The starting design is a nanobody modelled against a DUF3421 domain containing protein from Asbolus verrucosus.

Target sequence: MEVKVPGYGVSTINRLIKLLCTHEIARFSWMRTNAENFHADMINKHPVVGGYDHVENKGVMNIGRVMYQGILKIGNVAAYYSENVRLYFPHNDQEKNTRVYEVLIYDKSPLYLSKLV

Starting nanobody: EVQLVESGGGLVQPGGSLRLSCAASGSKVKDYDNAWYRQAPGKGRELVAGISFKGNKYYADSVKGRFTISRDNAKNTLYLQMNSLRPEDTAVYYCAFTDGGNFDADDFKYWGQGTLVTVSS

A model of the two together, with the target as the first chain:
């Protein structure tokens, strides 16, 4: 018997794995936010792009996570909405969403690497 | 911090109507997915109606066409209009709010105390 899990954030997980394998892993952090305050919270922040929702021509999605029923879930933040920006994640062959979550942020601050070597 | 208080339950004849209210404090009703659940004596809690943060409405087959879920954001209140009531609608009715999901009972964090609806001749 084969169980198929269509359309759930596999590409987001793979993208996160690639980002975390870089020499610059210390530049990434998780920032708590919610659906009502997402855009205000992102002022002067650099949320990581996790994908593009081309199915409904909606736009860019960011990477988010939530602890759901004791399991850490990675998913897509629907940042293309102007308000009520939720995280969407897969669970048991269904897409779920949540209004409170963490978003992956990249710190663009200068790093003086010449002092490290 | 989120508090939900139901009102409007009572004794009603078959075929009658009731309107249940759920007053919310500590949160805005529009920011959540909202639902009415009911529990008859000796039975499990079941979803009656739901309204998503986007305003999409869902109804159990047993109440479709008779019950209407709505909310008033200015009054911060969730409603259930129950028409054509039947004895099998007798239950304690609960309002519930969740941060998200698809109306699975396990996803609801905030519950009211319940209001009893009795439909009996």
């Amino acid at each position: 018997m084969e169980v198929k899990v269509p359309g759930y954030g596999v590409s987001t997980i793979n993208r996160l794995i690639k980002l975390l394998c870089t020499h610059e892993i210390a530049r990434f952090s998780w920032m708590r936010t919610n659906a009502e305050n997402f855009h205000a919270d992102m002022i002067n922040k650099h949320p990581v792009v996790g994908g593009y929702d081309h199915v409904e021509n909606k736009g860019v999605m960011n990477i988010g996570r939530v602890m759901y029923q004791g399991i850490l879930k990675i998913g897509n933040v629907a940042a293309y909405y102007s308000e009520n920006v939720r995280l969407y994640f897969p669970h048991n062959d269904q897409e779920k969403n949540t209004r409170v979550y963490e978003v992956l942020i990249y710190d663009k601050s200068p790093l003086y690497l010449s002092k490290l070597v | 911090e989120v508090q939900l208080v139901e009102s409007g339950g009572g004794l009603v004849q078959p075929g009658g109507s009731l309107r249940l209210s759920c007053a919310a404090s500590g949160s805005k009703v529009k920011d959540y997915d909202n639902a009415w659940y009911r529990q008859a004596p000796g039975k499990g809690r079941e979803l009656v109606a739901g309204i998503s943060f986007k305003g999409n409405k869902y109804y159990a087959d047993s109440v479709k066409g008779r019950f209407t879920i709505s909310r008033d954001n200015a009054k911060n209140t969730l409603y259930l209009q129950m028409n054509s009531l039947r004895p099998e609608d007798t239950a304690v009715y609960y309002c519930a709010f969740t941060d998200g999901g698809n109306f699975d009972a396990d996803d609801f964090k905030y519950w009211g105390q319940g209001t009893l609806v009795t439909v009996s001749s």

All structures and binding effects described here are computed predictions, not experimental findings. Residues are numbered sequentially along each chain, without an antibody numbering scheme.

The nanobody lays CDR3 along a target strand, with binder D99 and G101 pairing backbone to backbone with target R99 and N97. Acidic binder side chains form salt bridges with basic target ones: D99 with R99, D33 with R86, and both D104 and D107 with K96. In CDR1, Y32 hydrogen bonds to target R99 and D31 lies against target E36. In CDR2, F53 rests on the target loop residues N84 and R86. This design is the current lead, and each mutant is built on the lead of the moment and compared with it.

D31Y+D99T is predicted to weaken binding greatly. The model cannot place this mutant reliably, so its contacts are unknown. Threonine cannot keep the salt bridge from binder D99 to target R99, which is a plausible cause, but the effects of the two changes are not separated here.

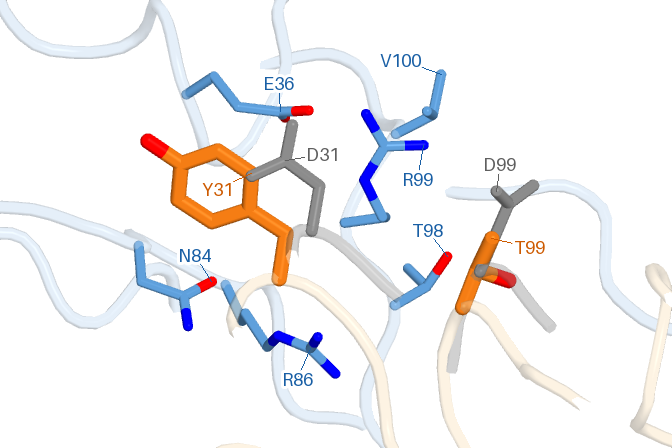
D31Y+D99T near target E36, R86 and R99, with old side chains in gray, new ones in orange and target residues in blue. Dashes in these pictures mark polar contacts in a single prediction; the text goes by what most predictions agree on, which may be fewer bonds.

D31S+N102L scores below the current lead. Serine replaces the like-charge pairing with target E36 by a hydrogen bond. In CDR3, however, leucine gives up the hydrogen bonds that N102 makes to target Q94 and K96, and binder D104 loses its salt bridge to K96. These losses may outweigh any relief near E36.

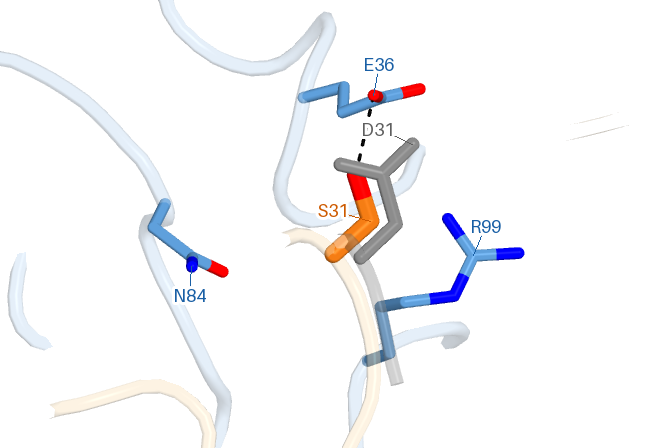
D31S beside target E36, N84 and R99.

D99E+N102D ranks far worse, and no dependable complex emerges. Glutamate keeps the charge at binder position 99 but adds length, which may spoil the fit to target R99, while D102 adds another acid to an already acidic CDR3. Either change could be responsible.

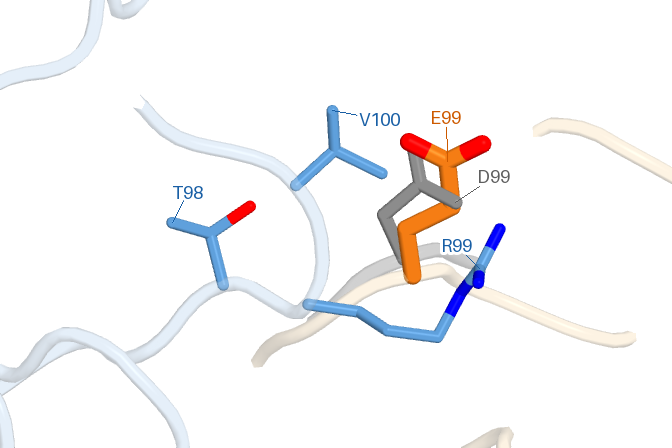
D99E with target T98, R99 and V100.

G101N is a much poorer predicted binder. The glycine pairs with the backbone of target N97, and with asparagine the binding mode becomes uncertain. The starting CDR3 may have trouble accommodating this side chain, though there are no trustworthy new contacts to show why.

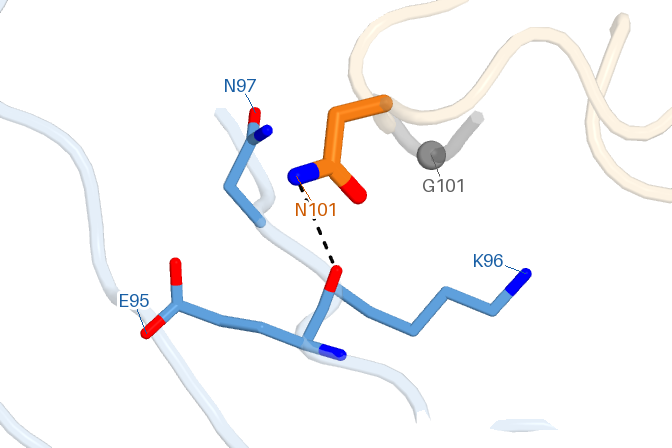
G101N alongside target E95, K96 and N97.

F53Y+D106N is predicted to be very harmful. It adds a hydroxyl to the CDR2 ring lying on target N84 and R86, and neutralizes a CDR3 acid that only grazes target Q69. The mutant has no reliable placement, and the cost cannot be assigned to either change.

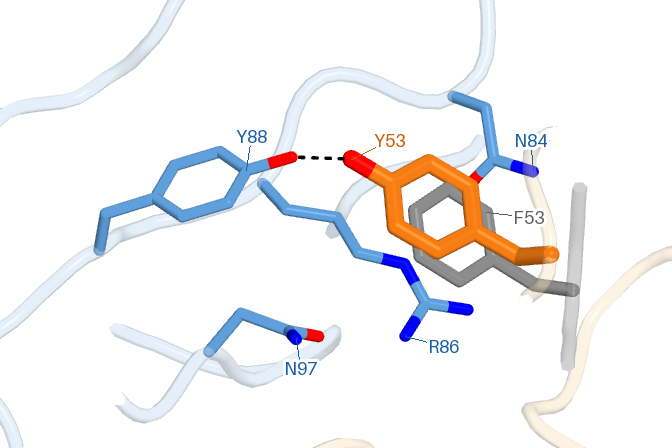
F53Y among target N84, R86, Y88 and N97.

D104F scores far below the current lead. An aromatic ring replaces the CDR3 carboxylate that pairs with target K96, and the model no longer settles on a pose. At this stage the interface seems to depend on that salt bridge, or to tolerate bulk there poorly.

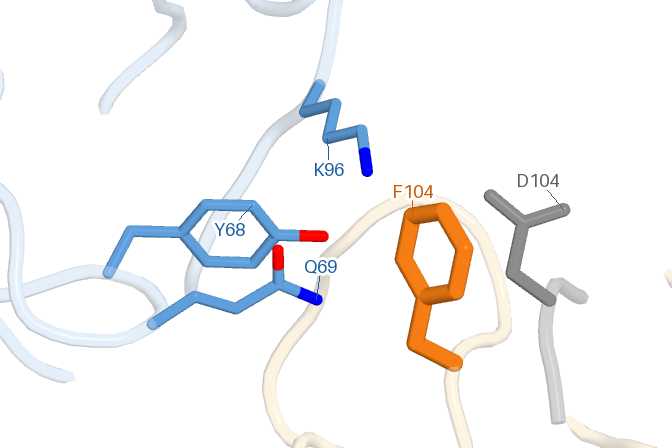
D104F near target Y68, Q69 and K96.

D31L+G101S is predicted to be harmless, ranking about level with the current lead. Leucine stays against target E36 without the charge repulsion, and serine touches target N97 and hydrogen bonds to its backbone, in place of the glycine's backbone pairing. Gains and losses may cancel, and neither change is carried forward.

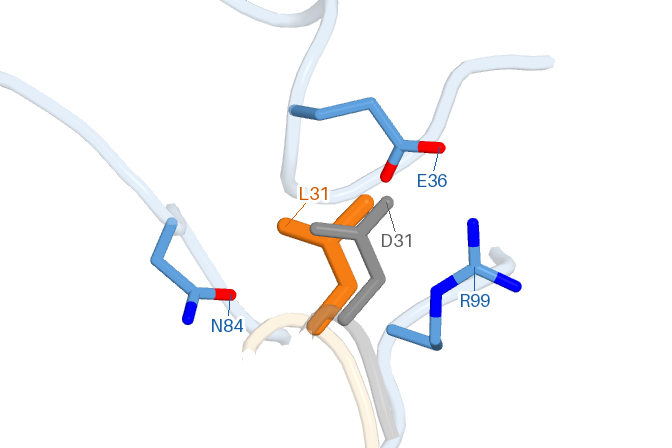
D31L beside target E36, N84 and R99.

D31T ranks far worse. The change removes the acid next to target E36, yet the complex can no longer be modelled with confidence, so removing that charge is not sufficient. Threonine branches close to the main chain and might disturb this position's backbone hydrogen bonds to target R86 and R99.

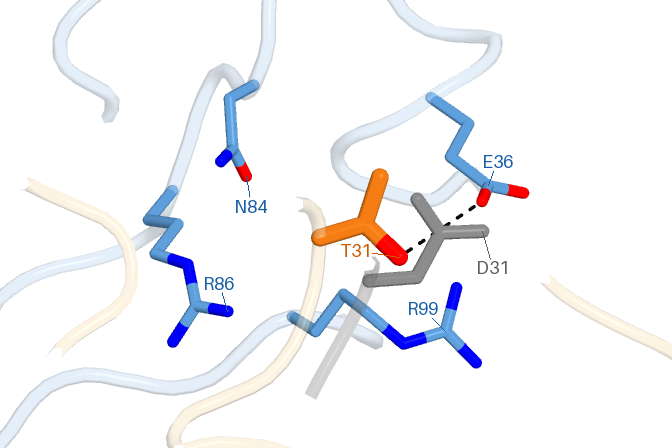
D31T with target E36, N84, R86 and R99.

F53L is predicted to weaken binding sharply, and its pose is uncertain. Phenylalanine offers target N84 and R86 a flat face, a good match for planar amide and guanidinium groups, which leucine cannot supply. Since the mutant containing F53Y also fares badly, the site may prefer an unmodified phenyl ring.

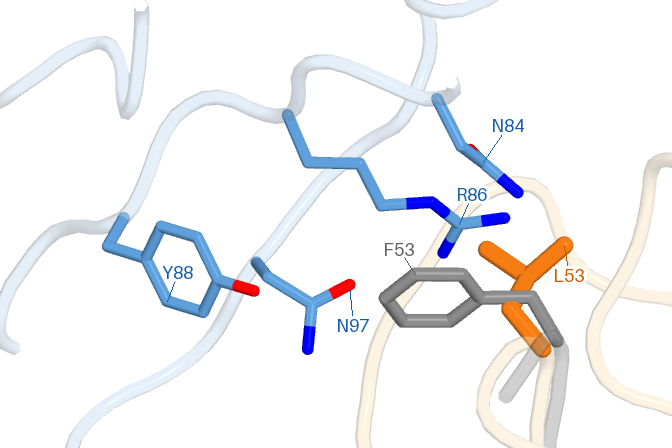
F53L laid onto the earlier design's pose, with target N84, R86, Y88 and N97.

D31Y+G100F is predicted to strengthen binding greatly. Where G100 in CDR3 only skims the target, phenylalanine lies against target Y68, F89 and T98. Binder Y31 contacts target E36 and N84 with no charge conflict and keeps its backbone bond to R86. New hydrogen bonds appear from binder K30, G101 and N102, while D33 loses its salt bridge and F53 leaves target N84. Covering the aromatic patch probably contributes much, although neither change is tested alone. This mutant becomes the current lead.

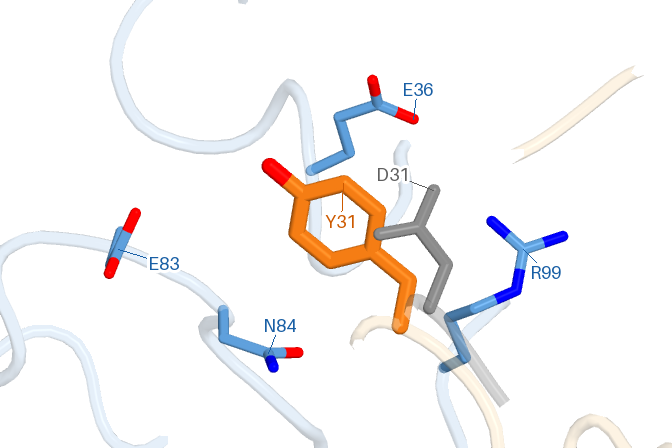
D31Y among target E36, E83, N84 and R99.

Y32E+F100Y scores far below the current lead. Glutamate forms a salt bridge with target R99 but gives up the close fit and hydrogen bond of binder Y32. Y100 touches the same target residues as the phenylalanine. The cost could come from losing the ring against R99, from bringing a hydroxyl into a largely nonpolar patch, or from both.

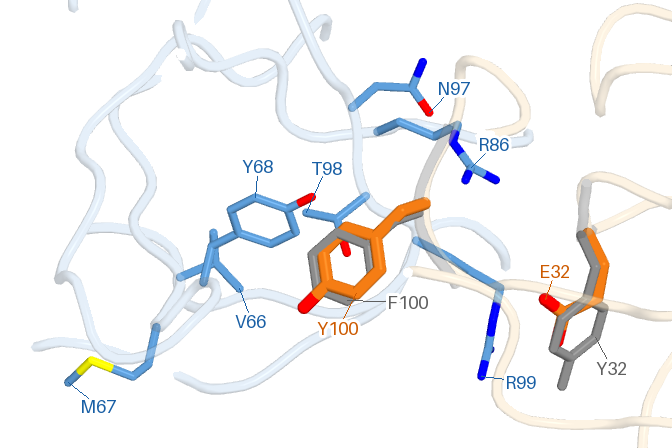
Y32E+F100Y with target V66, Y68, T98 and R99.

T98N+G101N ranks better. Binder position 98 has no stable target contact before or after. N101 keeps the backbone pairing with target N97 and now also rests against that residue. Binder D107 trades its salt bridge to target K96 for a hydrogen bond to Q69, and the hydrogen bonds recently gained by K30, G101 and N102 disappear. G101N alone is very unfavorable in the starting design, so its effect seems to depend on its surroundings, perhaps on N98 or F100 shaping the loop. Both changes are carried forward.

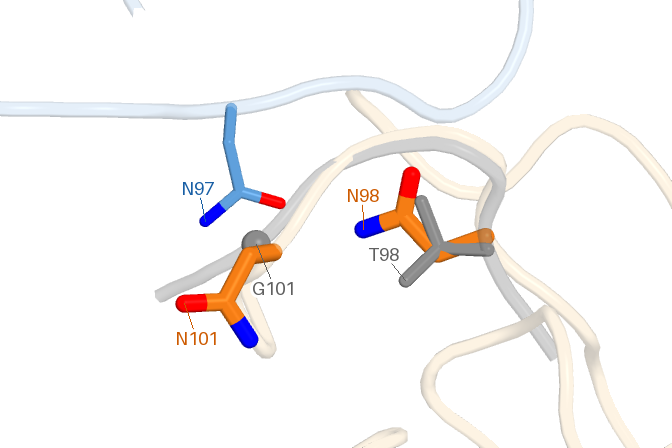
T98N+G101N with target N97.

K30S+Y31L is a poorer predicted binder than the current lead. Binder K30 by now forms a salt bridge with target E83, whereas serine only brushes N84. Leucine keeps the contact with target E36 and the backbone bond to R86 but loses the tyrosine's contact with N84. Both changes reduce CDR1's hold on the same target loop, which may explain the drop.

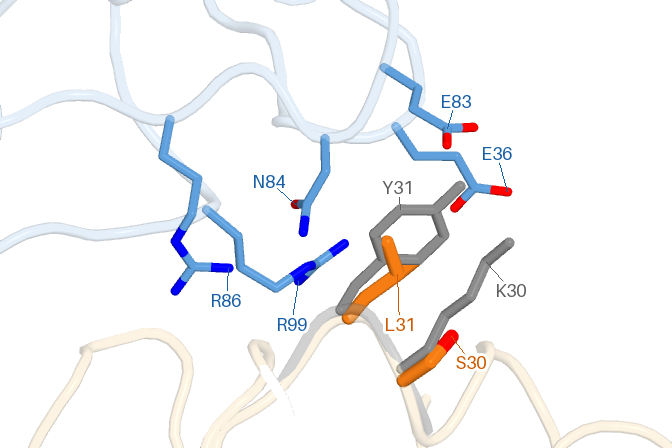
K30S+Y31L near target E36, E83, N84 and R86.

S27V+F100L is predicted to be strongly harmful. S27 in CDR1 is marginal to the interface, and valine makes no lasting contact. In the lead, binder F100 spans target V66, Y68, F89 and T98, while leucine reaches only Y68 and T98. Binder D107 also loses hold of target Y68 and Q69. Poorer coverage of the hydrophobic patch is the likelier cause, though S27V may contribute.

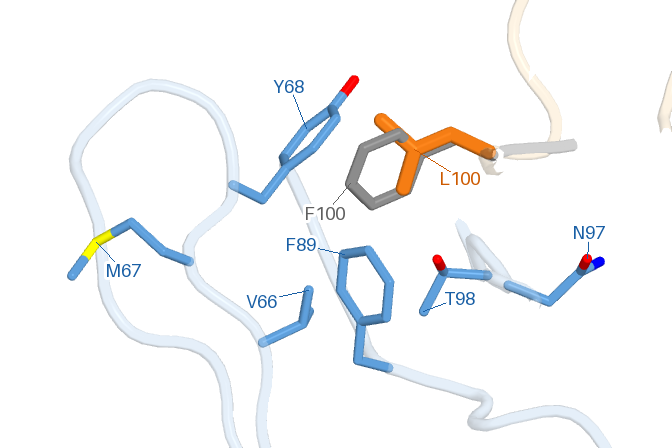
F100L against target V66, Y68, F89 and T98.

N102G scores above the current lead. The asparagine by now makes only glancing contact with target Y68 and K96, and glycine makes no regular contact at all, but neighbouring binder N101 gains a backbone hydrogen bond to K96. Glycine's conformational freedom may let CDR3 settle more closely along the strand. The change joins the current lead.

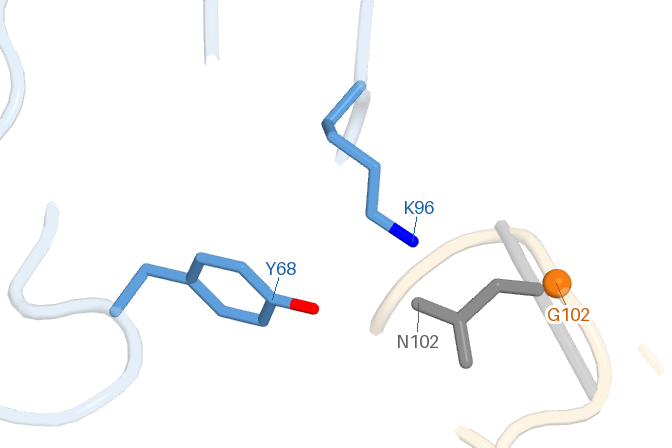
N102G near target Y68 and K96.

S27N leaves predicted binding about unchanged. Asparagine reaches target E36 with a hydrogen bond that serine does not make, while binder Y32 loses its hydrogen bond to target R99. The exchange appears to bring no net benefit, and the lead keeps serine.

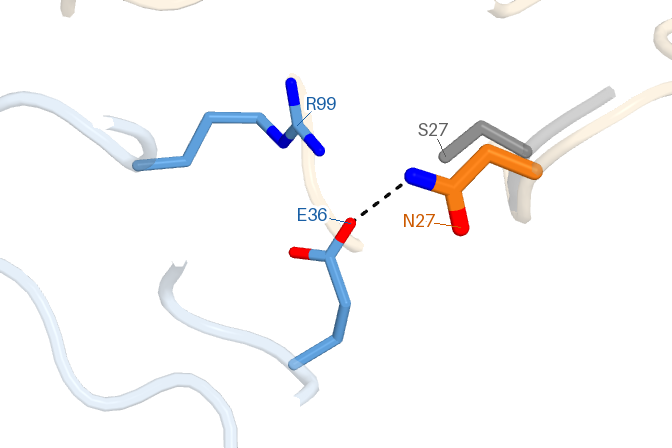
S27N beside target E36 and R99.

N101G+D107L ranks far worse. Glycine retains the backbone pairing with target N97 but loses the asparagine's other contacts with K96 and N97. Leucine still touches target Y68 but cannot make the aspartate's hydrogen bonds to Y68 and Q69. Binder D99 also loses a backbone bond to target T98. The penalty plausibly reflects lost polar contacts at both sites, in unknown proportion.

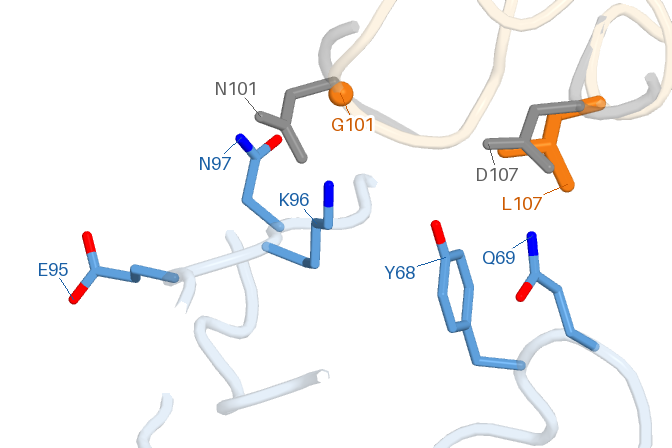
N101G+D107L with target Y68, Q69, K96 and N97.

D99L is predicted to weaken binding severely. Leucine preserves the backbone pairing with target R99 and still lies against it, but the salt bridge is gone, along with a backbone hydrogen bond to target R86. This single change suggests that the carboxylate matters and that a side chain of similar size cannot replace it.

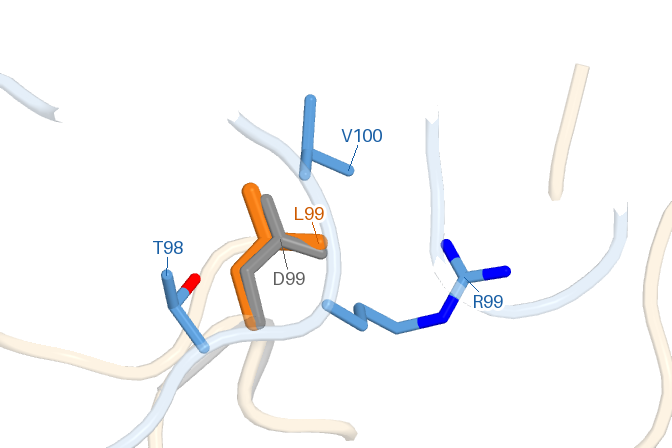
D99L alongside target T98, R99 and V100.

Y32E+D107N is a far poorer predicted binder. Glutamate again exchanges the tyrosine's contacts with target R99 for a salt bridge. N107 keeps its hold on target Y68 but loses Q69. Binder D99 shifts its close contact from target R99 to V100, and binder K109 comes near the like-charged target R32. Both mutants containing Y32E fall steeply, which points to a need for the tyrosine, although neither isolates it.

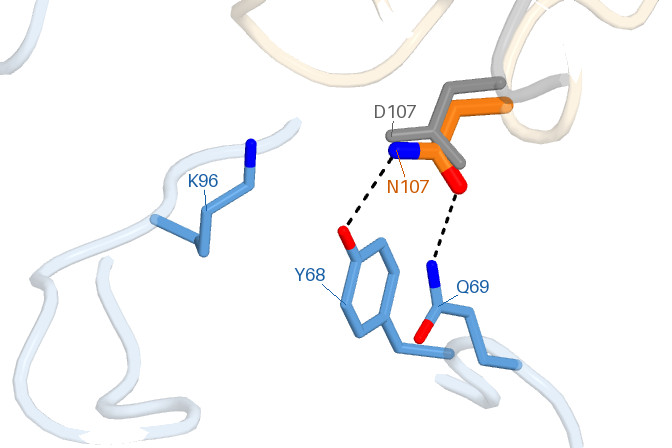
D107N near target Y68, Q69 and K96.

The best design overall carries D31Y+T98N+G100F+G101N+N102G. It ranks far better than the starting nanobody, and its interface is predicted with confidence.

Final nanobody: EVQLVESGGGLVQPGGSLRLSCAASGSKVKYYDNAWYRQAPGKGRELVAGISFKGNKYYADSVKGRFTISRDNAKNTLYLQMNSLRPEDTAVYYCAFNDFNGFDADDFKYWGQGTLVTVSS

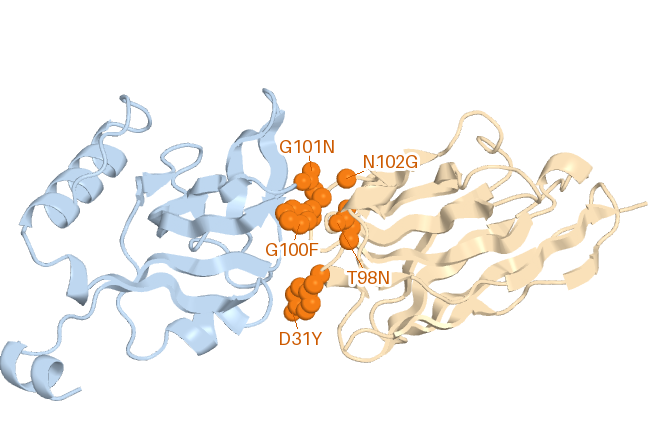
The whole final complex, with the target in pale blue, the binder in pale orange and the side chains that differ from the start as orange spheres.

Against this target, the predictions favor a CDR3 that pairs its backbone with the strand running from target K96 to R99 and anchors itself with side chains. They favor aspartate at binder position 99 for the salt bridge to target R99, and phenylalanine at 100 to cover target V66, Y68, F89 and T98. In that setting, and with N98 in the binder, asparagine suits 101 and glycine suits 102, while aspartate at 107 supplies hydrogen bonds to target Y68 and Q69. Outside CDR3, the preferred contacts are mostly aromatic: binder Y31 against target E36 and N84, Y32 against R99 and F53 against R86, supported by binder K30 pairing with target E83.

The predictions argue against replacing binder D99, putting leucine in place of the interface rings, or using threonine at 31, and against phenylalanine at 104 in the starting loop. Mutants that add a hydroxyl to F53 or F100, exchange Y32 for an acid or neutralize D107 also rank poorly, though that evidence comes from paired changes. Preferences at binder positions 101 and 102 appear to depend on the rest of CDR3, so a change there is best judged in the loop that will carry it.